Side-chain replacements in a minibinder against a bacterial DUF3052 family protein

We begin with a 64-residue minibinder, two helices joined by a loop, which lays its second helix across the strands of a bacterial DUF3052 family protein. Every structure and binding effect here is computed rather than measured.

Here is the target: MGIKKPSGYSATPLYRKLGIKNGFLIRIVHPPSRYEDFFRDFPDNVHFAKEEDVDIDFIHLFVLDSERLVTELPDLREQLKQNGMIWISWPKKASKVETDLDGNAVRNIGLKHGLVDIKVCSVNEVWSGLKFVIPLKDRK

And here is the starting design: MTEKQRETVVELIKILQGIVSALHAIVEDMYSRGDYGEANFDLRMMEMDTEDAAEKLMRILRAN

This is the structural model for those sequences.
């Protein structure tokens, strides 16, 4: 790594902001396009989960409405490794994509489903993301 | 773009980046005290939105 002082924060690659690491088993739900196309550099050693896989390291759910989020989140939480993460992404208001979701709605739904939010991230010009984990006290 | 317009965009970028830096420091202080509540979340959202705005201005500057 060079000596990129303040600009190092703004130059952090998206995969690092999202916390994707080599060796991860990942599940992408309803991506609006090919998931790797969000990234300039995507890690070479990650594995996209098959339908039957469980104990997923990293789940990224793209969602346009609260009904779908509420419907799908419980099963995704059950698939998640105890120390894994779920990113939930919804459209930014500025994107003009129709949605009943905003950050507060996504946070509240995650909290109601036994998750805790620990990070926000802009995925791109259209999508915001909120990172959830299973609270330490609830891990088996 | 004119020189005045360029100077204005540069000034706005600097203001927004200063706000991002301040928000980041506040959020990190809250984390160090174990505060992950609603106020921390609101500040994290503001930090992200402000950084996005600065990046938009930087794209305008580079395109002109």
């Amino acid at each position: 790594m060079g000596i990129k002082k303040p600009s190092g924060y703004s130059a952090t690659p998206l995969y690092r902001k999202l916390g994707i690491k080599n060796g991860f088993l990942i599940r992408i739900v309803h991506p609006p396009s090919r998931y790797e196309d969000f990234f300039r550099d995507f890690p070479d050693n990650v594995h996209f989960a098959k339908e039957e896989d469980v104990d997923i390291d990293f789940i990224h759910l793209f969602v346009l409405d609260s009904e779908r989020l509420v419907t799908e989140l419980p099963d995704l939480r059950e698939q998640l490794k105890q120390n894994g993460m779920i990113w939930i992404s919804w459209p930014k208001k500025a994107s003009k994509v129709e949605t009943d979701l905003d950050g507060n709605a996504v946070r509240n739904i995650g909290l109601k489903h036994g998750l805790v939010d620990i990070k926000v991230c802009s995925v791109n010009e259209v999508w915001s993301g909120l990172k959830f984990v299973i609270p330490l006290k609830d891990r088996k | 773009m004119t020189e005045k317009q360029r100077e204005t965009v540069v000034e706005l970028i600097k203001i927004l980046q200063g706000i991002v830096s301040a928000l980041h420091a506040i959020v990190e202080d809250m984390y160090s005290r174990g505060d992950y509540g609603e106020a921390n979340f609101d500040l994290r959202m503001m930090e992200m939105d402000t950084e996005d705005a600065a990046e938009k201005l930087m794209r305008i500057l580079r395109a002109n």

Follow the binder's second helix along the target. F41 sits between a target helix and the neighboring strands, and R44, M45 and M48 gather around target V120. Farther along, D52 meets target K92 and S122, and R59 rests against target E125. From the first helix, Y31 reaches the backbone of target I118. Each variant makes one replacement in the binder and is compared with the parent sequence, meaning the best design up to that point.

Variant 1. We start with M48N, in the second helix, where methionine lies against target strand residues V120, C121, S122 and S128. The predicted effect on binding is detrimental, so M48 stays. Asparagine still touches V120 and C121 and hydrogen-bonds to the side chain and backbone of S122, but it loses S128, and several contacts change elsewhere. The new polar bonds probably cannot make up for the longer, nonpolar side chain.

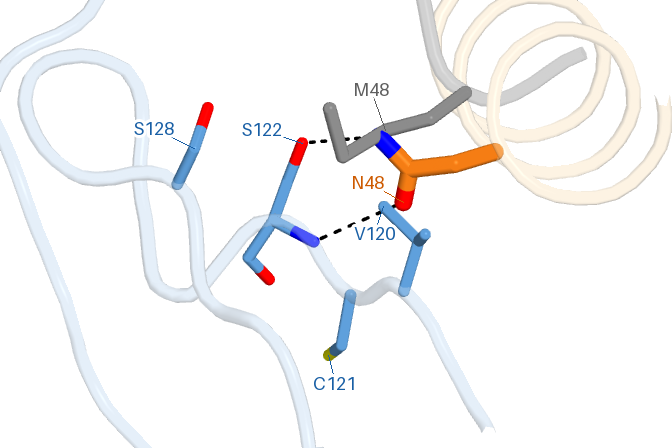
M48N beside target V120, C121, S122 and S128, with the old side chain in gray, the new one in orange and target residues in blue. Only one of the repeated predictions is pictured each time, with dashes for its possible hydrogen bonds; a bond that most other predictions lack is treated as absent in the text.

Variant 2. One turn along, D52N replaces the aspartate that forms a salt bridge with target K92 and a hydrogen bond with target S122. With the parent sequence as the baseline, it sharply lowers predicted affinity, and we keep D52. The binder no longer settles into a reliable position. Asparagine is nearly the same size as aspartate, so the missing negative charge is the likely cause.

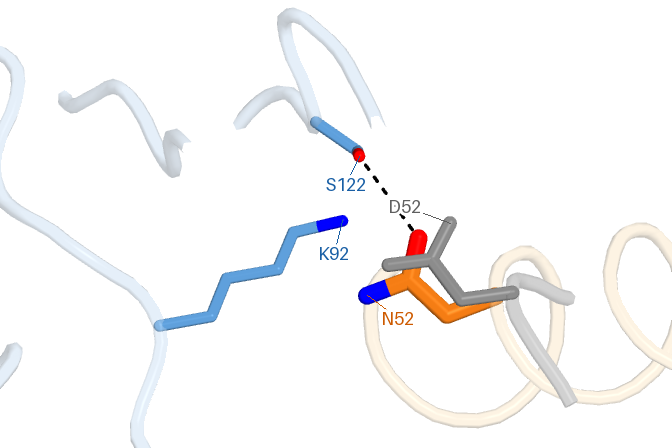
D52N with target K92 and S122.

Variant 3. R44A trims a second-helix arginine that makes a salt bridge to target D117 and leans on I118 and V120. Taken on its own, it appears binding-neutral in the prediction, and the parent sequence stands. Alanine keeps only V120, while the binder shifts, bringing Y31 against target K119 and Y36 against target V116. Those gains may offset what the arginine provides.

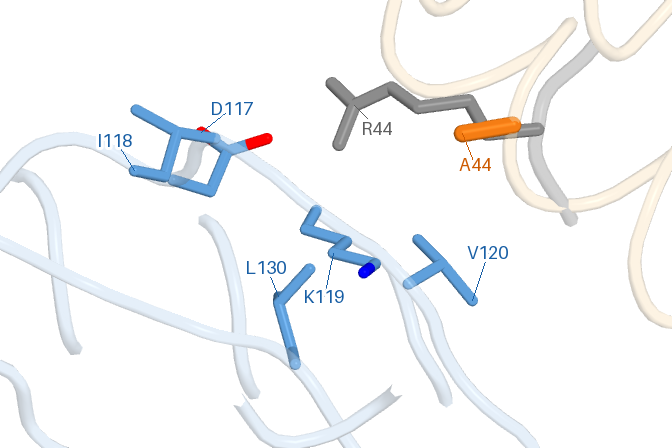
R44A among target D117, I118, K119, V120 and L130.

Variant 4. R33Q takes the charge off a first-helix residue that has no consistent partner on the target. The prediction for this variant is no gain, no loss, and we leave it aside. Glutamine finds no partner either, which presumably explains the indifference.

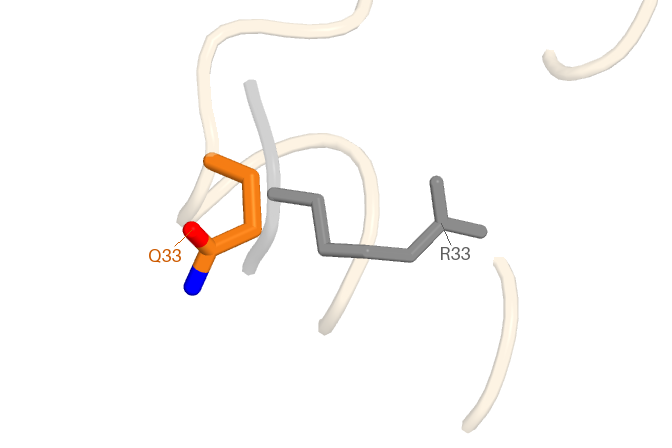
R33Q, with no target residue near enough to be drawn.

Variant 5. M48L offers another nonpolar side chain where methionine covers target V120, C121, S122 and S128. Its computed effect on binding is detrimental, and methionine remains. The modelled complex is too uncertain for us to read contacts from it. Still, we can infer that being hydrophobic is not sufficient here: leucine is shorter and branched, and may not follow the surface as methionine does.

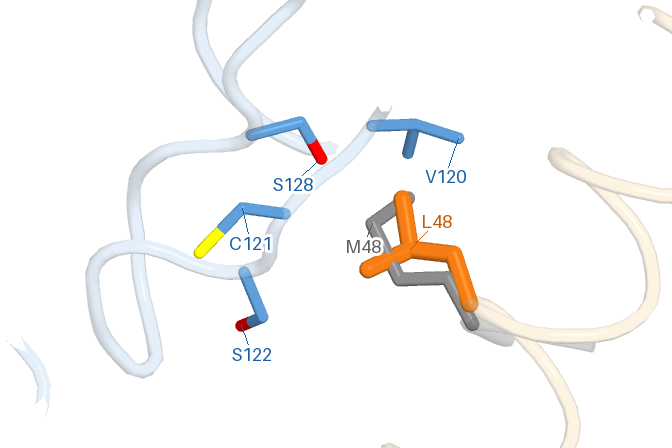
M48L against target V120, C121, S122 and S128.

Variant 6. F41V replaces the ring that nestles against G103, N104 and R107 of the target helix and V120 and L130 of the strands. Relative to the parent sequence, predicted affinity falls a long way, so F41 stays. No dependable binding arrangement emerges. Valine is probably too small to span the space between helix and strands.

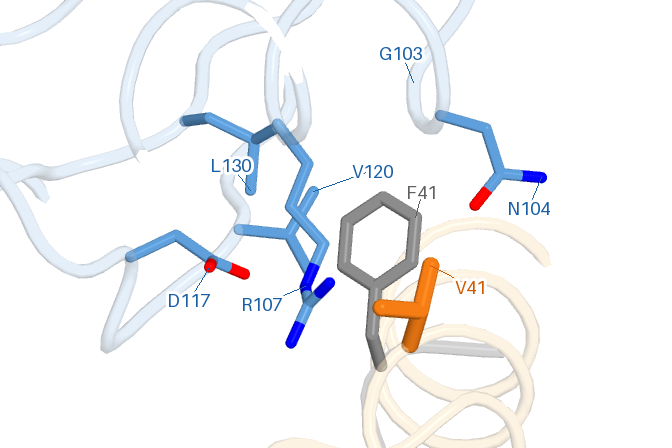
F41V surrounded by target G103, N104, R107, V120 and L130.

Variant 7. Now take Y31R, in the first helix, where tyrosine hydrogen-bonds to the backbone of target I118. By itself, this replacement appears to favor binding in the model, and it enters the parent sequence. Yet arginine makes no persistent contact with the target, and binder F41 loses touch with target V120. The contacts do not explain this improvement.

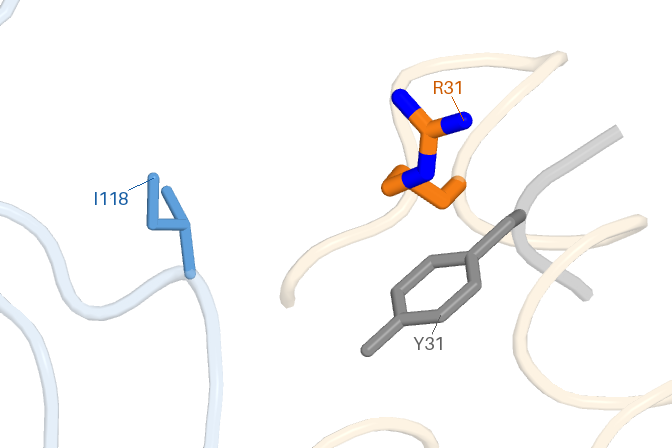
Y31R next to target I118.

Variant 8. Y36N brings us to the binder's loop. In the current parent sequence, this tyrosine rests on target I118 while its backbone hydrogen-bonds to target R107. The variant is predicted to bind about as well, and is not carried forward. Asparagine gives up I118 but preserves the backbone bond, which suggests that the ring contributes little.

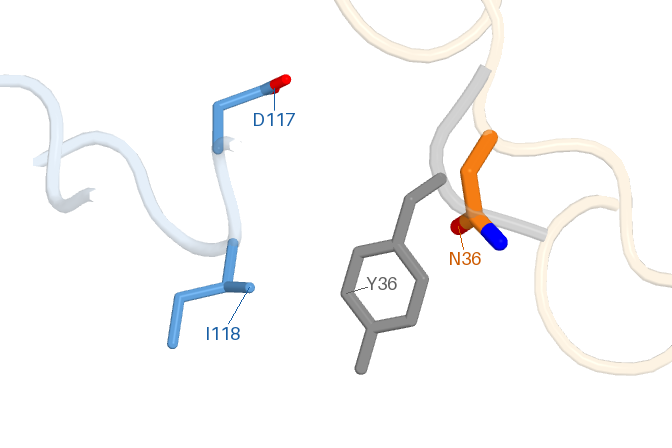
Y36N near target D117 and I118.

Variant 9. I13L exchanges one isomer for another at a first-helix position with no regular hold on the target. The predicted effect on binding is neutral, so I13 remains. Leucine does not engage the target either. The binder moves and its F41 regains target V120, apparently without net benefit.

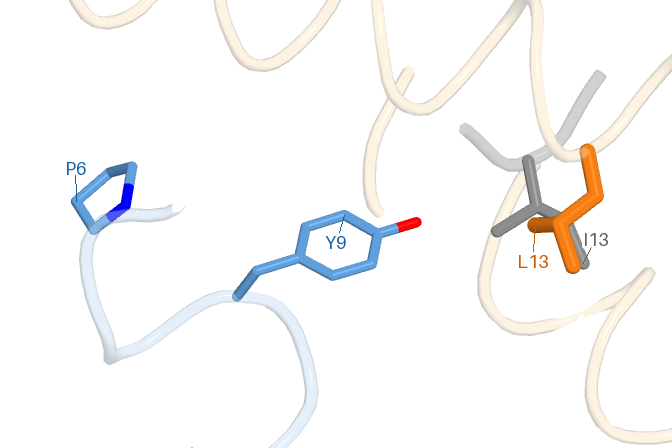
I13L with target P6 and Y9.

Variant 10. E38Q, near the start of the second helix, replaces a glutamate that only grazes target R107. Against the parent sequence, it raises predicted affinity, and we carry it forward with R31. Glutamine hydrogen-bonds to target N104 and R107; elsewhere, F41 picks up target V120 and R59 picks up target E125. You might expect an acid to suit a nearby arginine, but an amide can both donate and accept hydrogen bonds, and that seems a better match for this helix.

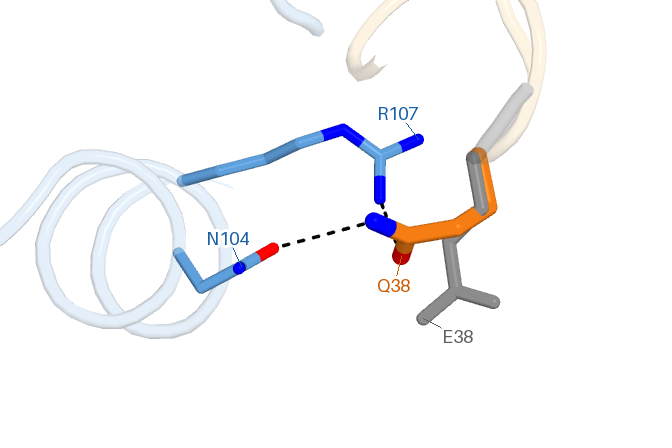
E38Q beside target N104 and R107.

Variant 11. V10S puts a small polar residue in the first helix, where valine has no lasting target contact in this parent sequence. Taken alone, it is computed to be binding-neutral, and we retain valine. The binder's placement changes, but serine forms no stable contact, so little seems to depend on this side chain.

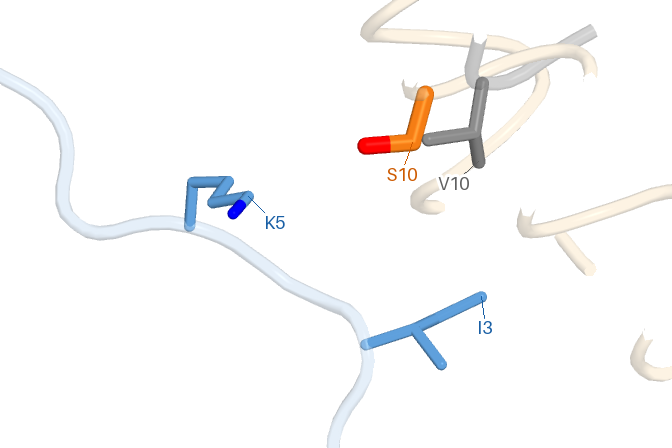
V10S near target I3 and K5.

Variant 12. We return to R44A, now in a parent sequence carrying R31 and Q38, where R44 touches only target V120. This variant is a keeper, predicted to bind the target better. Alanine holds on to V120, and binder R31 gains a hydrogen bond to the backbone of target I118. Why the difference from variant 3? Plausibly, R44 now has no salt bridge to lose, and removing its bulk and charge lets R31 approach the strand.

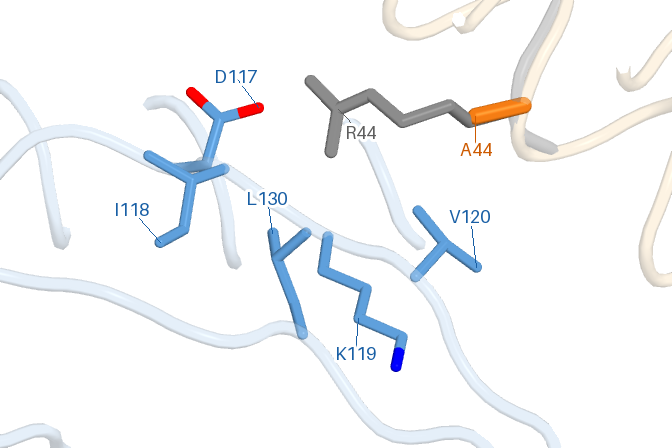
R44A with target D117, I118, K119, V120 and L130.

Variant 13. M48W puts a large double ring where methionine meets target V120, C121, S122 and S128. The modelled effect on binding is strongly detrimental, and M48 stays. Tryptophan keeps those neighbors and adds target K92, but binder D52 loses its bonds to K92 and S122, and A44 comes away from target V120. The ring probably crowds the aspartate off its partners.

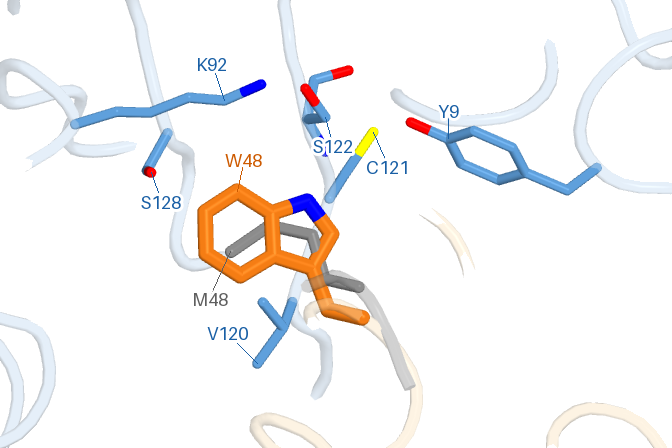
M48W among target Y9, K92, V120, C121, S122 and S128.

Variant 14. R59N, late in the second helix, replaces an arginine that now both rests on target E125 and forms a salt bridge with it. Predicted affinity stays at baseline, and the parent sequence is unchanged. Asparagine lets go of the target, while binder M45 gains contact with target W90. Either that compensates, or the salt bridge to this target loop is worth little.

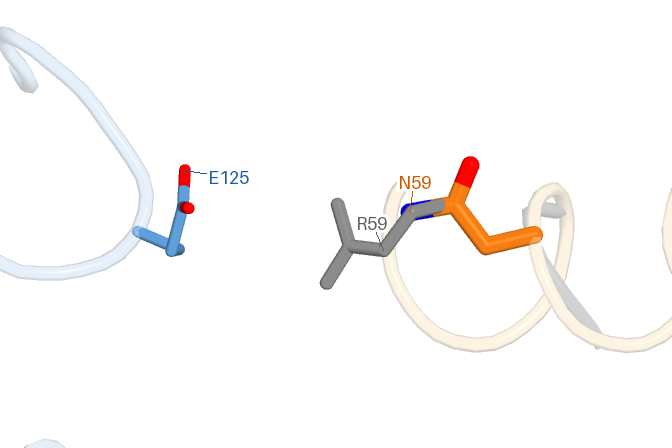
R59N with target E125.

Variant 15. Back in the loop, Y36P replaces the tyrosine that touches target I118 and bonds through its backbone to target R107. On its own, it appears to disfavor binding in the prediction, so we keep Y36. Proline merely brushes R107, and both original interactions go, although M45 gains target W90. Since asparagine loses I118 without penalty, the likely problem is that proline constrains the loop and disrupts the backbone bond.

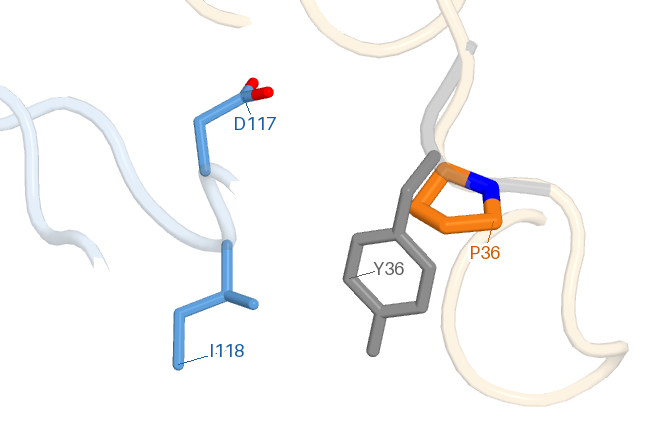
Y36P near target D117 and I118.

Variant 16. Q17K adds a positive charge to the first helix, where glutamine lies against target P6. For this variant we expect neither gain nor loss from the calculation, and Q17 remains. Lysine leaves P6 and only skims target K5, suggesting that the original contact is a minor one.

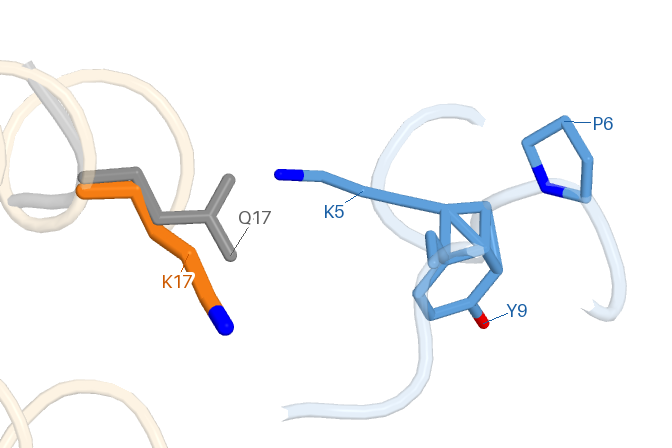
Q17K beside target K5, P6 and Y9.

Variant 17. R59K keeps the positive charge at the position that pairs with target E125. The predicted effect on binding is neutral, and R59 stays. Lysine holds no steady connection to the target. Together with variant 14, this suggests that the salt bridge is dispensable.

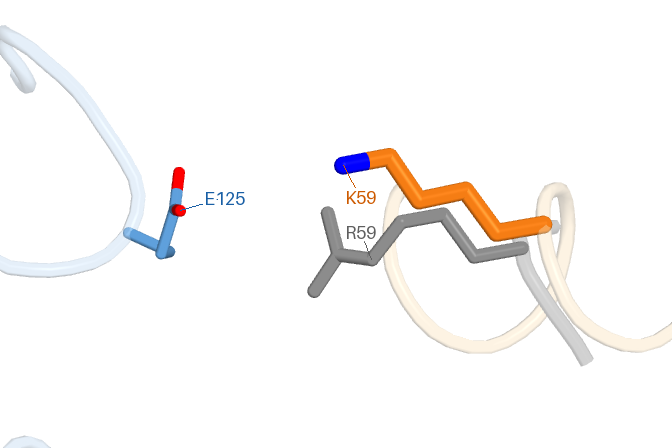
R59K with target E125.

The best design overall is variant 12, which carries Y31R, E38Q and R44A and is predicted to bind far better than the starting design, with a confidently modelled interface.

Its sequence is: MTEKQRETVVELIKILQGIVSALHAIVEDMRSRGDYGQANFDLAMMEMDTEDAAEKLMRILRAN

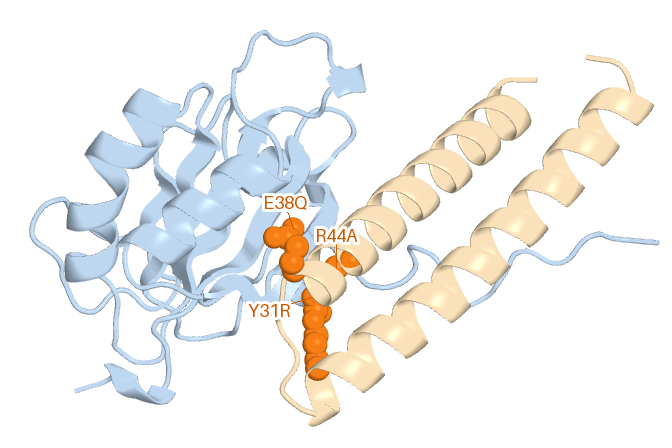
The whole final complex, with the target in pale blue, the binder in pale orange and the side chains that differ from the start as orange spheres.

So what does this target want from a binder? The predictions put most of the weight on the second helix. They favor a large aromatic residue at 41, between the target's helix and strands; a slender, flexible methionine at 48, across target V120 to S122; and a negative charge at 52, facing target K92. Around that core, they favor glutamine at 38 for target N104 and R107, arginine at 31 and, once those are present, a small alanine at 44. The loop does best when the backbone at 36 can bond to target R107.

Binder positions 10, 13, 17, 33 and 59 tolerate the replacements tried. The predictions argue against shrinking 41, neutralizing 52, putting proline at 36, or giving 48 a short polar, branched or, above all, bulky side chain.